The target is a nuclear transport factor 2 family protein from Congregibacter sp.

Target sequence: MSNADSHLEVAKRFLNALNNNDGDEVRAVYHPDATIWHSFHPGGYQSIDDNVKTLNWMHRKLPKLSYNIVRLESLADGYLQQHVLRGEMEDGTAVELYACAICTVKDGRIHKLEEYLDPSQVAALQN

Starting minibinder sequence: SEEEQENDDVFDDLMWLYAYEHWLLKQESIANGGDGSVDLNDLEAVMEKRLRKKFKGDKRYLKKALKRLRKEEKALRAQ

Here is the predicted structure of the unmutated complex.
Amino acid sequence: MSNADSHLEVAKRFLNALNNNDGDEVRAVYHPDATIWHSFHPGGYQSIDDNVKTLNWMHRKLPKLSYNIVRLESLADGYLQQHVLRGEMEDGTAVELYACAICTVKDGRIHKLEEYLDPSQVAALQN
Amino acid sequence: SEEEQENDDVFDDLMWLYAYEHWLLKQESIANGGDGSVDLNDLEAVMEKRLRKKFKGDKRYLKKALKRLRKEEKALRAQ
């Protein structure tokens, strides 16, 4: 298996865990020393524990939540993922969050995740 | 536990509201001819105001949310 193939397998493993709301698998895909950064987060950084809590919150808020890949590319030391998070609030309001994540892979695990997201699209989550 | 889920919910309620309110302040700066920078004093004031409005019917949850907000604000300013 090429390094590129191994990076994309990590990305797909992570995506599957996110779509299934599998917090144990999310933790397993992260390197213990992983850093997680979001452009919209206060201070930018988030712990692995808080990342799993956010995933749980998202699935409760959006019962039909799905991550839909637009583009997934291997990089020299990780991968780039563009996706649309699609869901529906309990009142039927459609939610679409466009995001781009750049990840570094170390020892077959995500060592760094840096995510950019359009904050104008989070207005529906405030209801 | 129910308290643990409530604490988890507090974090995300803050985080997503922060993202939206920060973006609104940035847009206001740009609309007024600024460079889109956000004054932390303004952000802190609007966050408190929005939390009080959003959770006015739940004094206990509001108290938790405001306490967590102060913690996050202190951490942010220390960077």
């Amino acid at each position: 298996m090429s390094n590129a193939d191994s990076h994309l397998e990590v990305a797909k493993r992570f995506l599957n865990a996110l779509n299934n709301n599998d917090g144990d698998e999310v933790r397993a895909v992260y390197h213990p020393d992983a850093t997680i950064w979001h452009s919209f987060h206060p201070g930018g950084y988030q712990s692995i524990d808080d990342n799993v809590k956010t995933l749980n919150w998202m699935h409760r808020k959006l019962p039909k939540l799905s991550y839909n890949i637009v583009r997934l590319e291997s990089l020299a030391d990780g991968y780039l993922q563009q996706h649309v998070l699609r869901g529906e609030m309990e009142d039927g309001t459609a939610v679409e969050l466009y995001a781009c994540a750049i990840c570094t892979v170390k020892d077959g695990r995500i060592h760094k995740l840096e995510e950019y997201l359009d904050p104008s699209q989070v207005a529906a989550l405030q209801n | 536990s129910e308290e643990e889920q409530e604490n988890d919910d507090v974090f995300d309620d803050l985080m997503w509201l922060y993202a939206y309110e920060h973006w609104l302040l940035k847009q206001e700066s740009i609309a007024n001819g600024g460079d889109g920078s956000v004054d932390l004093n303004d952000l802190e004031a609007v966050m408190e105001k929005r939390l009080r409005k959003k959770f006015k019917g739940d004094k206990r949850y509001l108290k938790k949310a405001l306490k967590r907000l102060r913690k996050e604000e202190k951490a942010l300013r220390a960077q």

None of these binders has been made or tested, so all structures and binding effects are predictions.

Round 1 makes the swap M15R in the binder's first helix. In this variant, the predicted bond with the target is stronger than in the starting design. Met15 rests against the target's loop residues Phe40 and His41. Arg15 gives up Phe40 but hydrogen-bonds to His41, a link methionine's side chain is poorly equipped to make. Elsewhere, the binder's Trp16 gains contact with His41, and its Asp13 forms a salt bridge with the target's Lys61. These additions probably explain the gain, and M15R is carried forward.

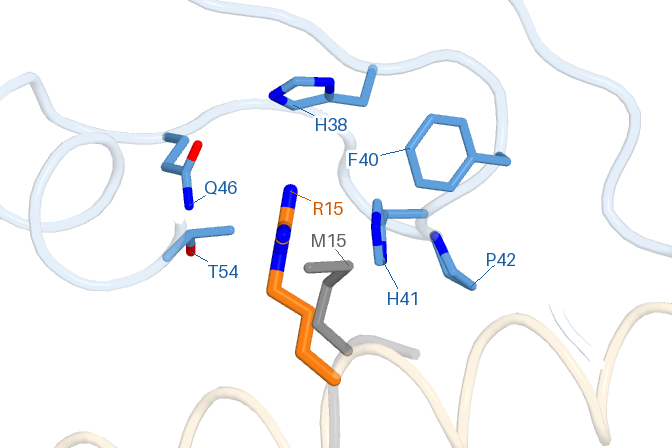
M15R near the target's Phe40, His41 and Pro42, with the old side chain gray, the new one orange and target residues blue. Only one of the repeated predictions is pictured each time, with dashes for its possible hydrogen bonds; only those that persist from model to model count as bonds in the text.

Round 2 combines D12N and W23K. It would seem that the pair leaves predicted affinity far lower than in the best design so far, with no reliable binding arrangement. Before the swaps, the binder's Asp12 hydrogen-bonds to the target's Thr54 and lies against Trp57, while its Trp23 covers the target's Pro119 and Ser120. Asparagine can still hydrogen-bond, whereas lysine replaces a broad ring with a narrow, charged chain, but this round cannot separate their effects.

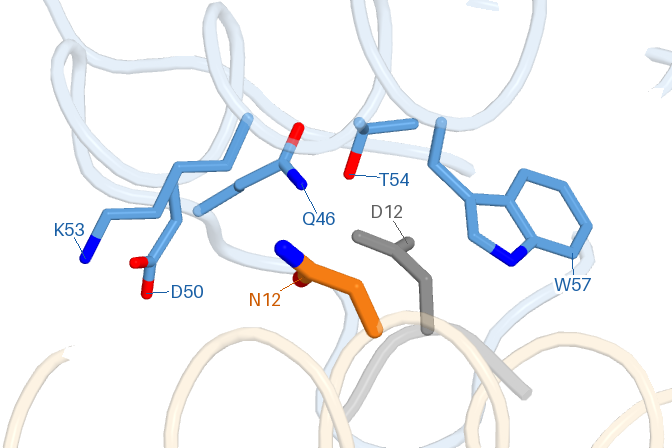
D12N, laid onto the earlier design's pose, near the target's Thr54 and Trp57.

Round 3 pairs R15E with L17F. Introduced into this binder, they are a large setback for predicted binding, and the complex becomes uncertain. Glutamate reverses the charge of the binder residue that holds the target's His41, and phenylalanine adds bulk where the binder's Leu17 meets the target's Gln126. Either could be responsible.

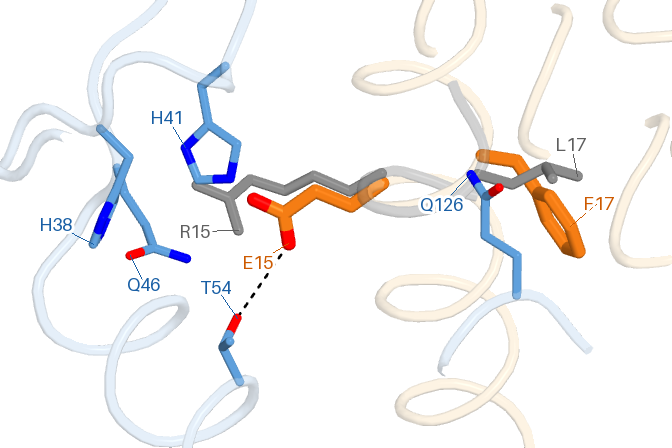
R15E and L17F with the target's His41 and Gln126.

Round 4 tries L17S. In this variant, the modelled bond with the target is weaker than in the best design so far. Ser17 trades leucine's packing against the target's Gln126 for a hydrogen bond. New salt bridges join the binder's Asp12 and Arg15 to the target's Arg60 and Asp50, but Arg15 also approaches the like-charged Lys53. Meanwhile, the binder's Gln5, Asp8 and Asp9 lose their packing against the target's Arg60, Lys53 and Trp57. The new polar links apparently do not repay these costs.

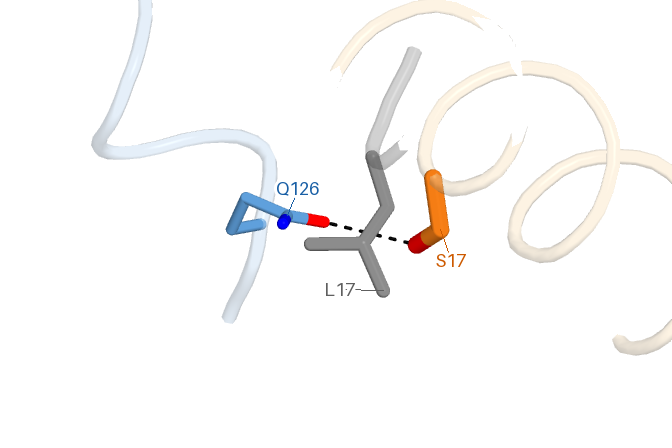
L17S beside the target's Gln126.

Round 5 makes the swap Q5S. It would seem that this leaves computed affinity much lower, with no dependable placement on the target. Gln5, near the start of the binder's first helix, leans on the target's Arg60, and serine may be too short to do the same.

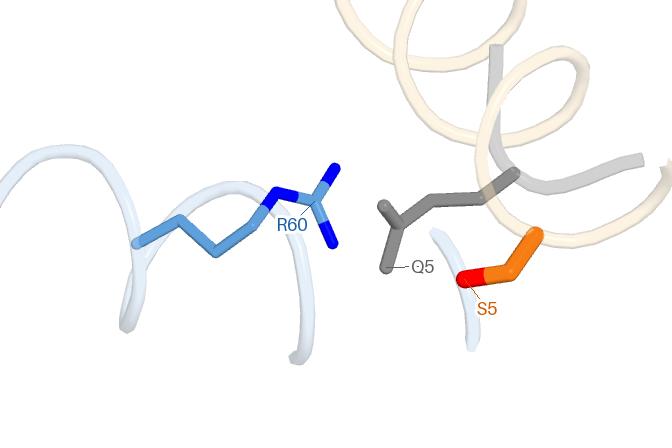
Q5S near the target's Arg60.

Round 6 tests L76R in the binder's third helix. The swap is a major setback for predicted binding and leaves the docking unresolved. Leu76 has no consistent contact with the target, so the interface does not explain the result. A charge here might disturb the binder's own fold.

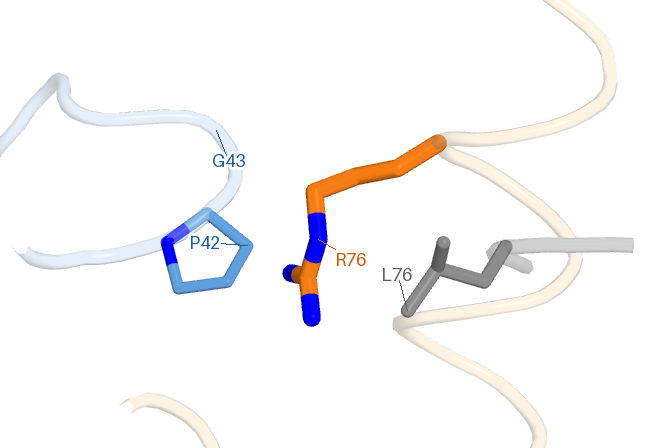
L76R, laid onto the earlier design's pose, near the target's Pro42 and Gly43.

Round 7 places K54F in the binder's second helix. In this variant, the predicted bond is far weaker than in the best design so far, and no trustworthy complex emerges. The binder's Lys54 lies against the target's Gln126, close to the like-charged Lys61. Phenylalanine removes that repulsion, but a rigid, nonpolar ring may fit this polar edge poorly.

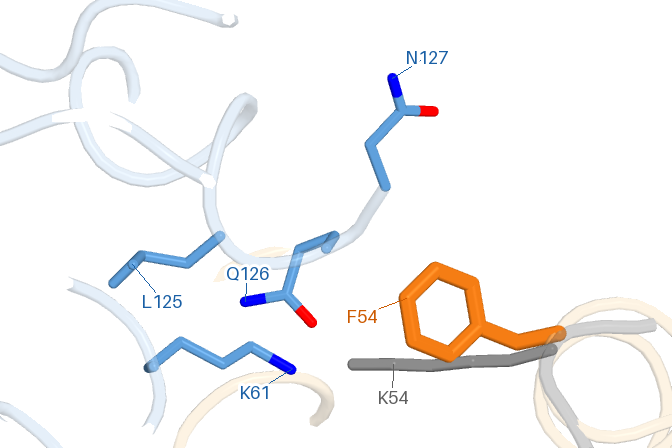
K54F, laid onto the earlier design's pose, near the target's Lys61, Leu125 and Gln126.

Round 8 introduces D13P. It would seem that this leaves predicted affinity far lower, with the binder's position in doubt. The binder's Asp13 hydrogen-bonds to the target's Trp57 and pairs with Lys61. Proline can do neither, and because it lacks a backbone amide hydrogen, it may also distort the helix.

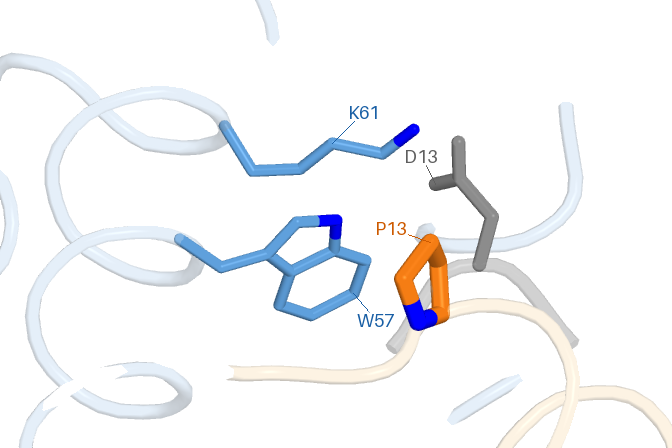
D13P, laid onto the earlier design's pose, near the target's Trp57 and Lys61.

Round 9 combines D13L and R15A. Together they are a severe setback for modelled binding, and no settled arrangement results. Both swaps suit a helix, but they remove the polar groups that engage the target's Trp57, Lys61 and His41. That loss is a plausible cause, though it cannot be assigned to one swap.

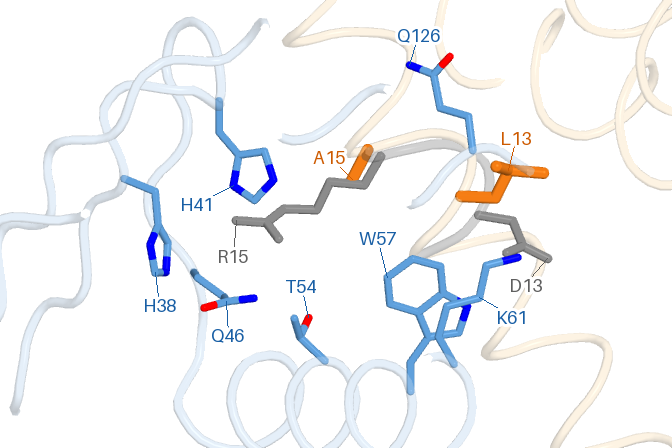
D13L and R15A with the target's His41, Trp57 and Lys61.

Round 10 pairs F11K with L17S. In this variant, the predicted bond is stronger than in the best design so far. The binder's Phe11 presses a nonpolar ring against the target's Asp50, whereas Lys11 forms a salt bridge with it, despite the target's positive Lys53 nearby. Ser17 again hydrogen-bonds to the target's Gln126, and the binder's Asp13 loses its bridge to Lys61. Since L17S alone fares worse, the charge match at position 11 is the likelier source of the gain, although the swaps may depend on each other. Both are carried forward with M15R.

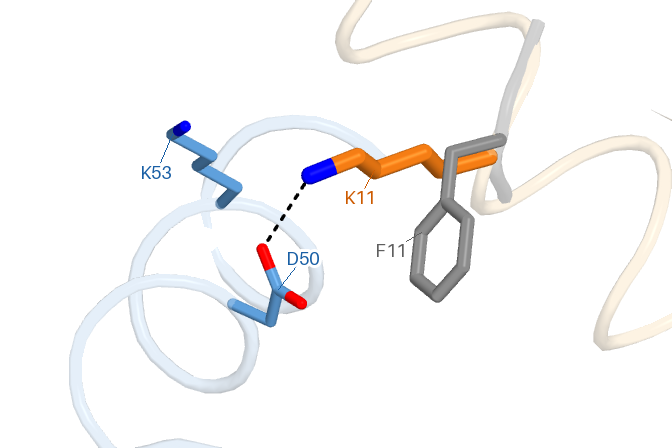
F11K beside the target's Asp50 and Lys53.

Round 11 tries D12N by itself. It would seem that this leaves predicted affinity higher. Asn12 keeps aspartate's hydrogen bond to the target's Thr54 and its packing against Thr54 and Trp57, so these contacts evidently need no charge. The differences appear elsewhere. The binder's Asp13 regains the target's Lys61, its Ala19 reaches His41, and its Arg50 hydrogen-bonds to the backbone of Gln126, while its Trp16 loses a backbone hydrogen bond with Gln126. Removing a charge from this acidic stretch of the binder may let it settle better. D12N is carried forward. The result also casts suspicion on W23K in round 2, though the surrounding sequence differs.

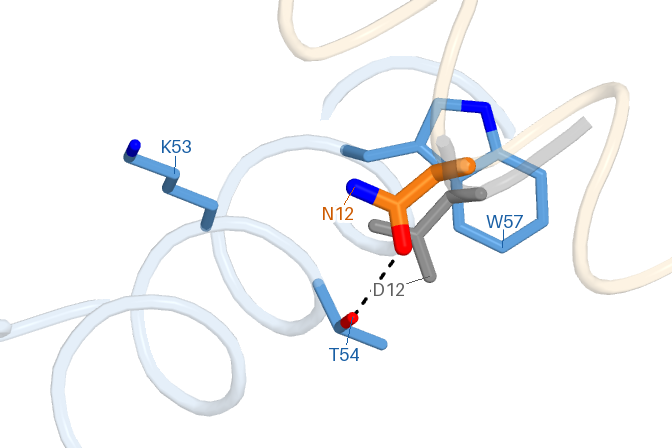
D12N near the target's Lys53, Thr54 and Trp57.

Round 12 combines Q5R and D8L. Introduced into this binder, they are a large setback for predicted binding and give no credible complex. The binder's Gln5 by now hydrogen-bonds to the target's Arg60, and its Asp8 forms a salt bridge with Lys53. The swaps set a positive charge beside the former and remove the partner of the latter, and either could be costly.

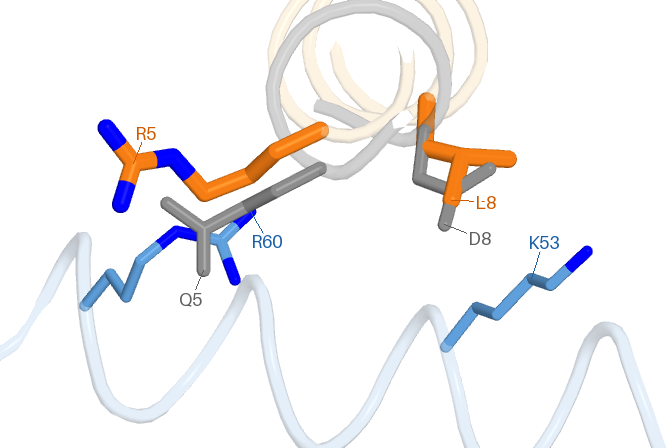
Q5R and D8L with the target's Arg60 and Lys53.

Round 13 tests D8N with W23V. In this variant, the computed bond is much weaker than in the best design so far, and the binder's placement is unreliable. Asparagine cannot form a salt bridge with the target's Lys53, and valine offers far less surface than tryptophan to the target's Pro119 and Ser120. Neither effect is isolated.

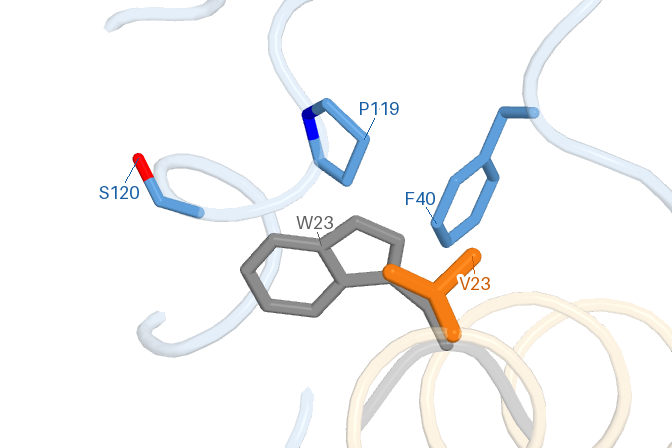
W23V, laid onto the earlier design's pose, near the target's Pro119 and Ser120.

Round 14 makes the swap A19P. It would seem that this leaves predicted affinity far lower. Like alanine, the binder's Pro19 sits against the target's Phe40 and His41, but its neighbours shift. The binder's Arg15 exchanges a side-chain hydrogen bond with His41 for a backbone one and reaches the target's His38 and Gln46. The binder's Trp16 loses contact with His41, and its Asp13 loses the hydrogen bond to Trp57. Proline probably strains the helix that presents these residues.

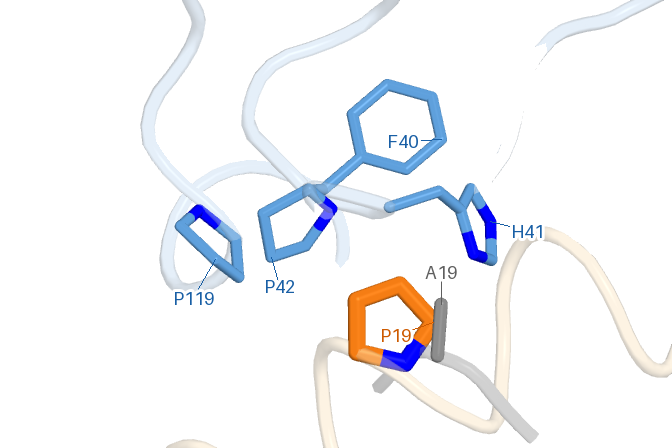
A19P beside the target's Phe40 and His41.

Round 15 tries R15N. Introduced into this binder, it is a setback for modelled binding. Asn15 still hydrogen-bonds to the target's His41, rests against it and even adds contact with Pro42, but the binder's Ala19 loses touch with His41. A hydrogen bond alone thus seems insufficient here, and arginine's length or charge may also matter.

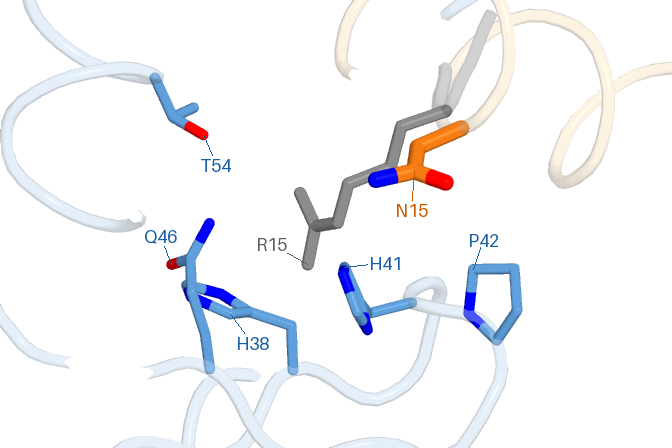
R15N near the target's His41 and Pro42.

Round 16 tests Y20F. In this variant, the predicted bond is weaker than in the best design so far. Both rings lie against the target's Val122, Ala123 and Gln126, so local contacts do not explain the value of the hydroxyl. Farther off, the binder's Arg15, Trp16 and Leu76 gain links to the target's His38, Gln126 and Pro42, respectively. However, its Asp13 lets go of Trp57 and Lys61, which may outweigh those gains.

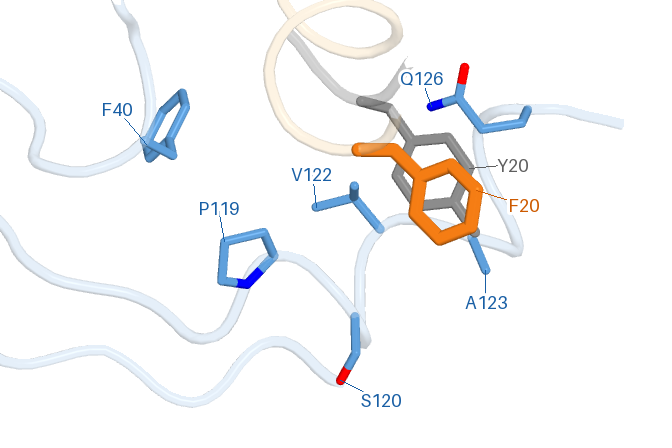
Y20F beside the target's Val122, Ala123 and Gln126.

The best design overall comes from round 11 and carries F11K, D12N, M15R and L17S. It is predicted to bind far better than the starting design, with a confidently modelled interface.

Final sequence: SEEEQENDDVKNDLRWSYAYEHWLLKQESIANGGDGSVDLNDLEAVMEKRLRKKFKGDKRYLKKALKRLRKEEKALRAQ

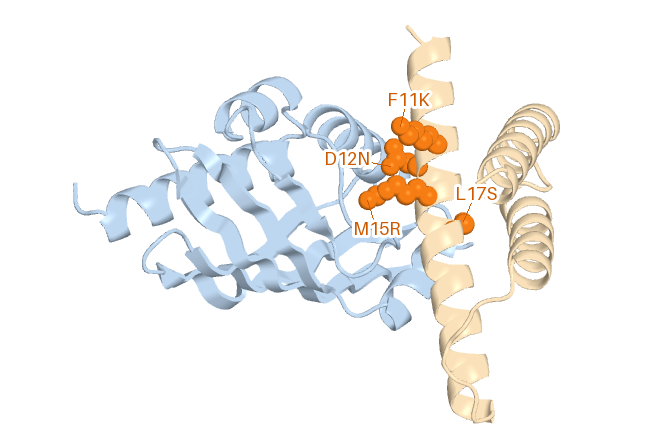
The final complex, with the target pale blue, the binder pale orange and the side chains that differ from the start as orange spheres.

Against this target, the predictions favor an intact helix with an aromatic centre and well-matched polar edges. The binder's Trp16, never varied here, nestles among the target's Phe40, His41, Trp57, Met58, Leu117, Val122 and Leu125. Tyrosine is preferred to phenylalanine at binder position 20, against the target's Val122 and Ala123. Trp23, covering the target's Pro119 and Ser120, looks worth keeping, although it is only replaced in paired swaps.

Around this centre, the favored binder has arginine at position 15 for the target's His41, lysine at 11 for Asp50, and neutral asparagine at 12 for Thr54. Its aspartates at 8, 9 and 13 meet the target's Lys53, Arg60 and Lys61, and its Gln5 also reaches Arg60. The binder's Ser17, Arg50 and Lys54 gather around the target's Gln126, though Ser17 is favored only in company with Lys11. The predictions argue against proline at binder positions 13 and 19, serine at 5, phenylalanine at 54 and arginine at 76, and against stripping away the polar groups that pair with the target.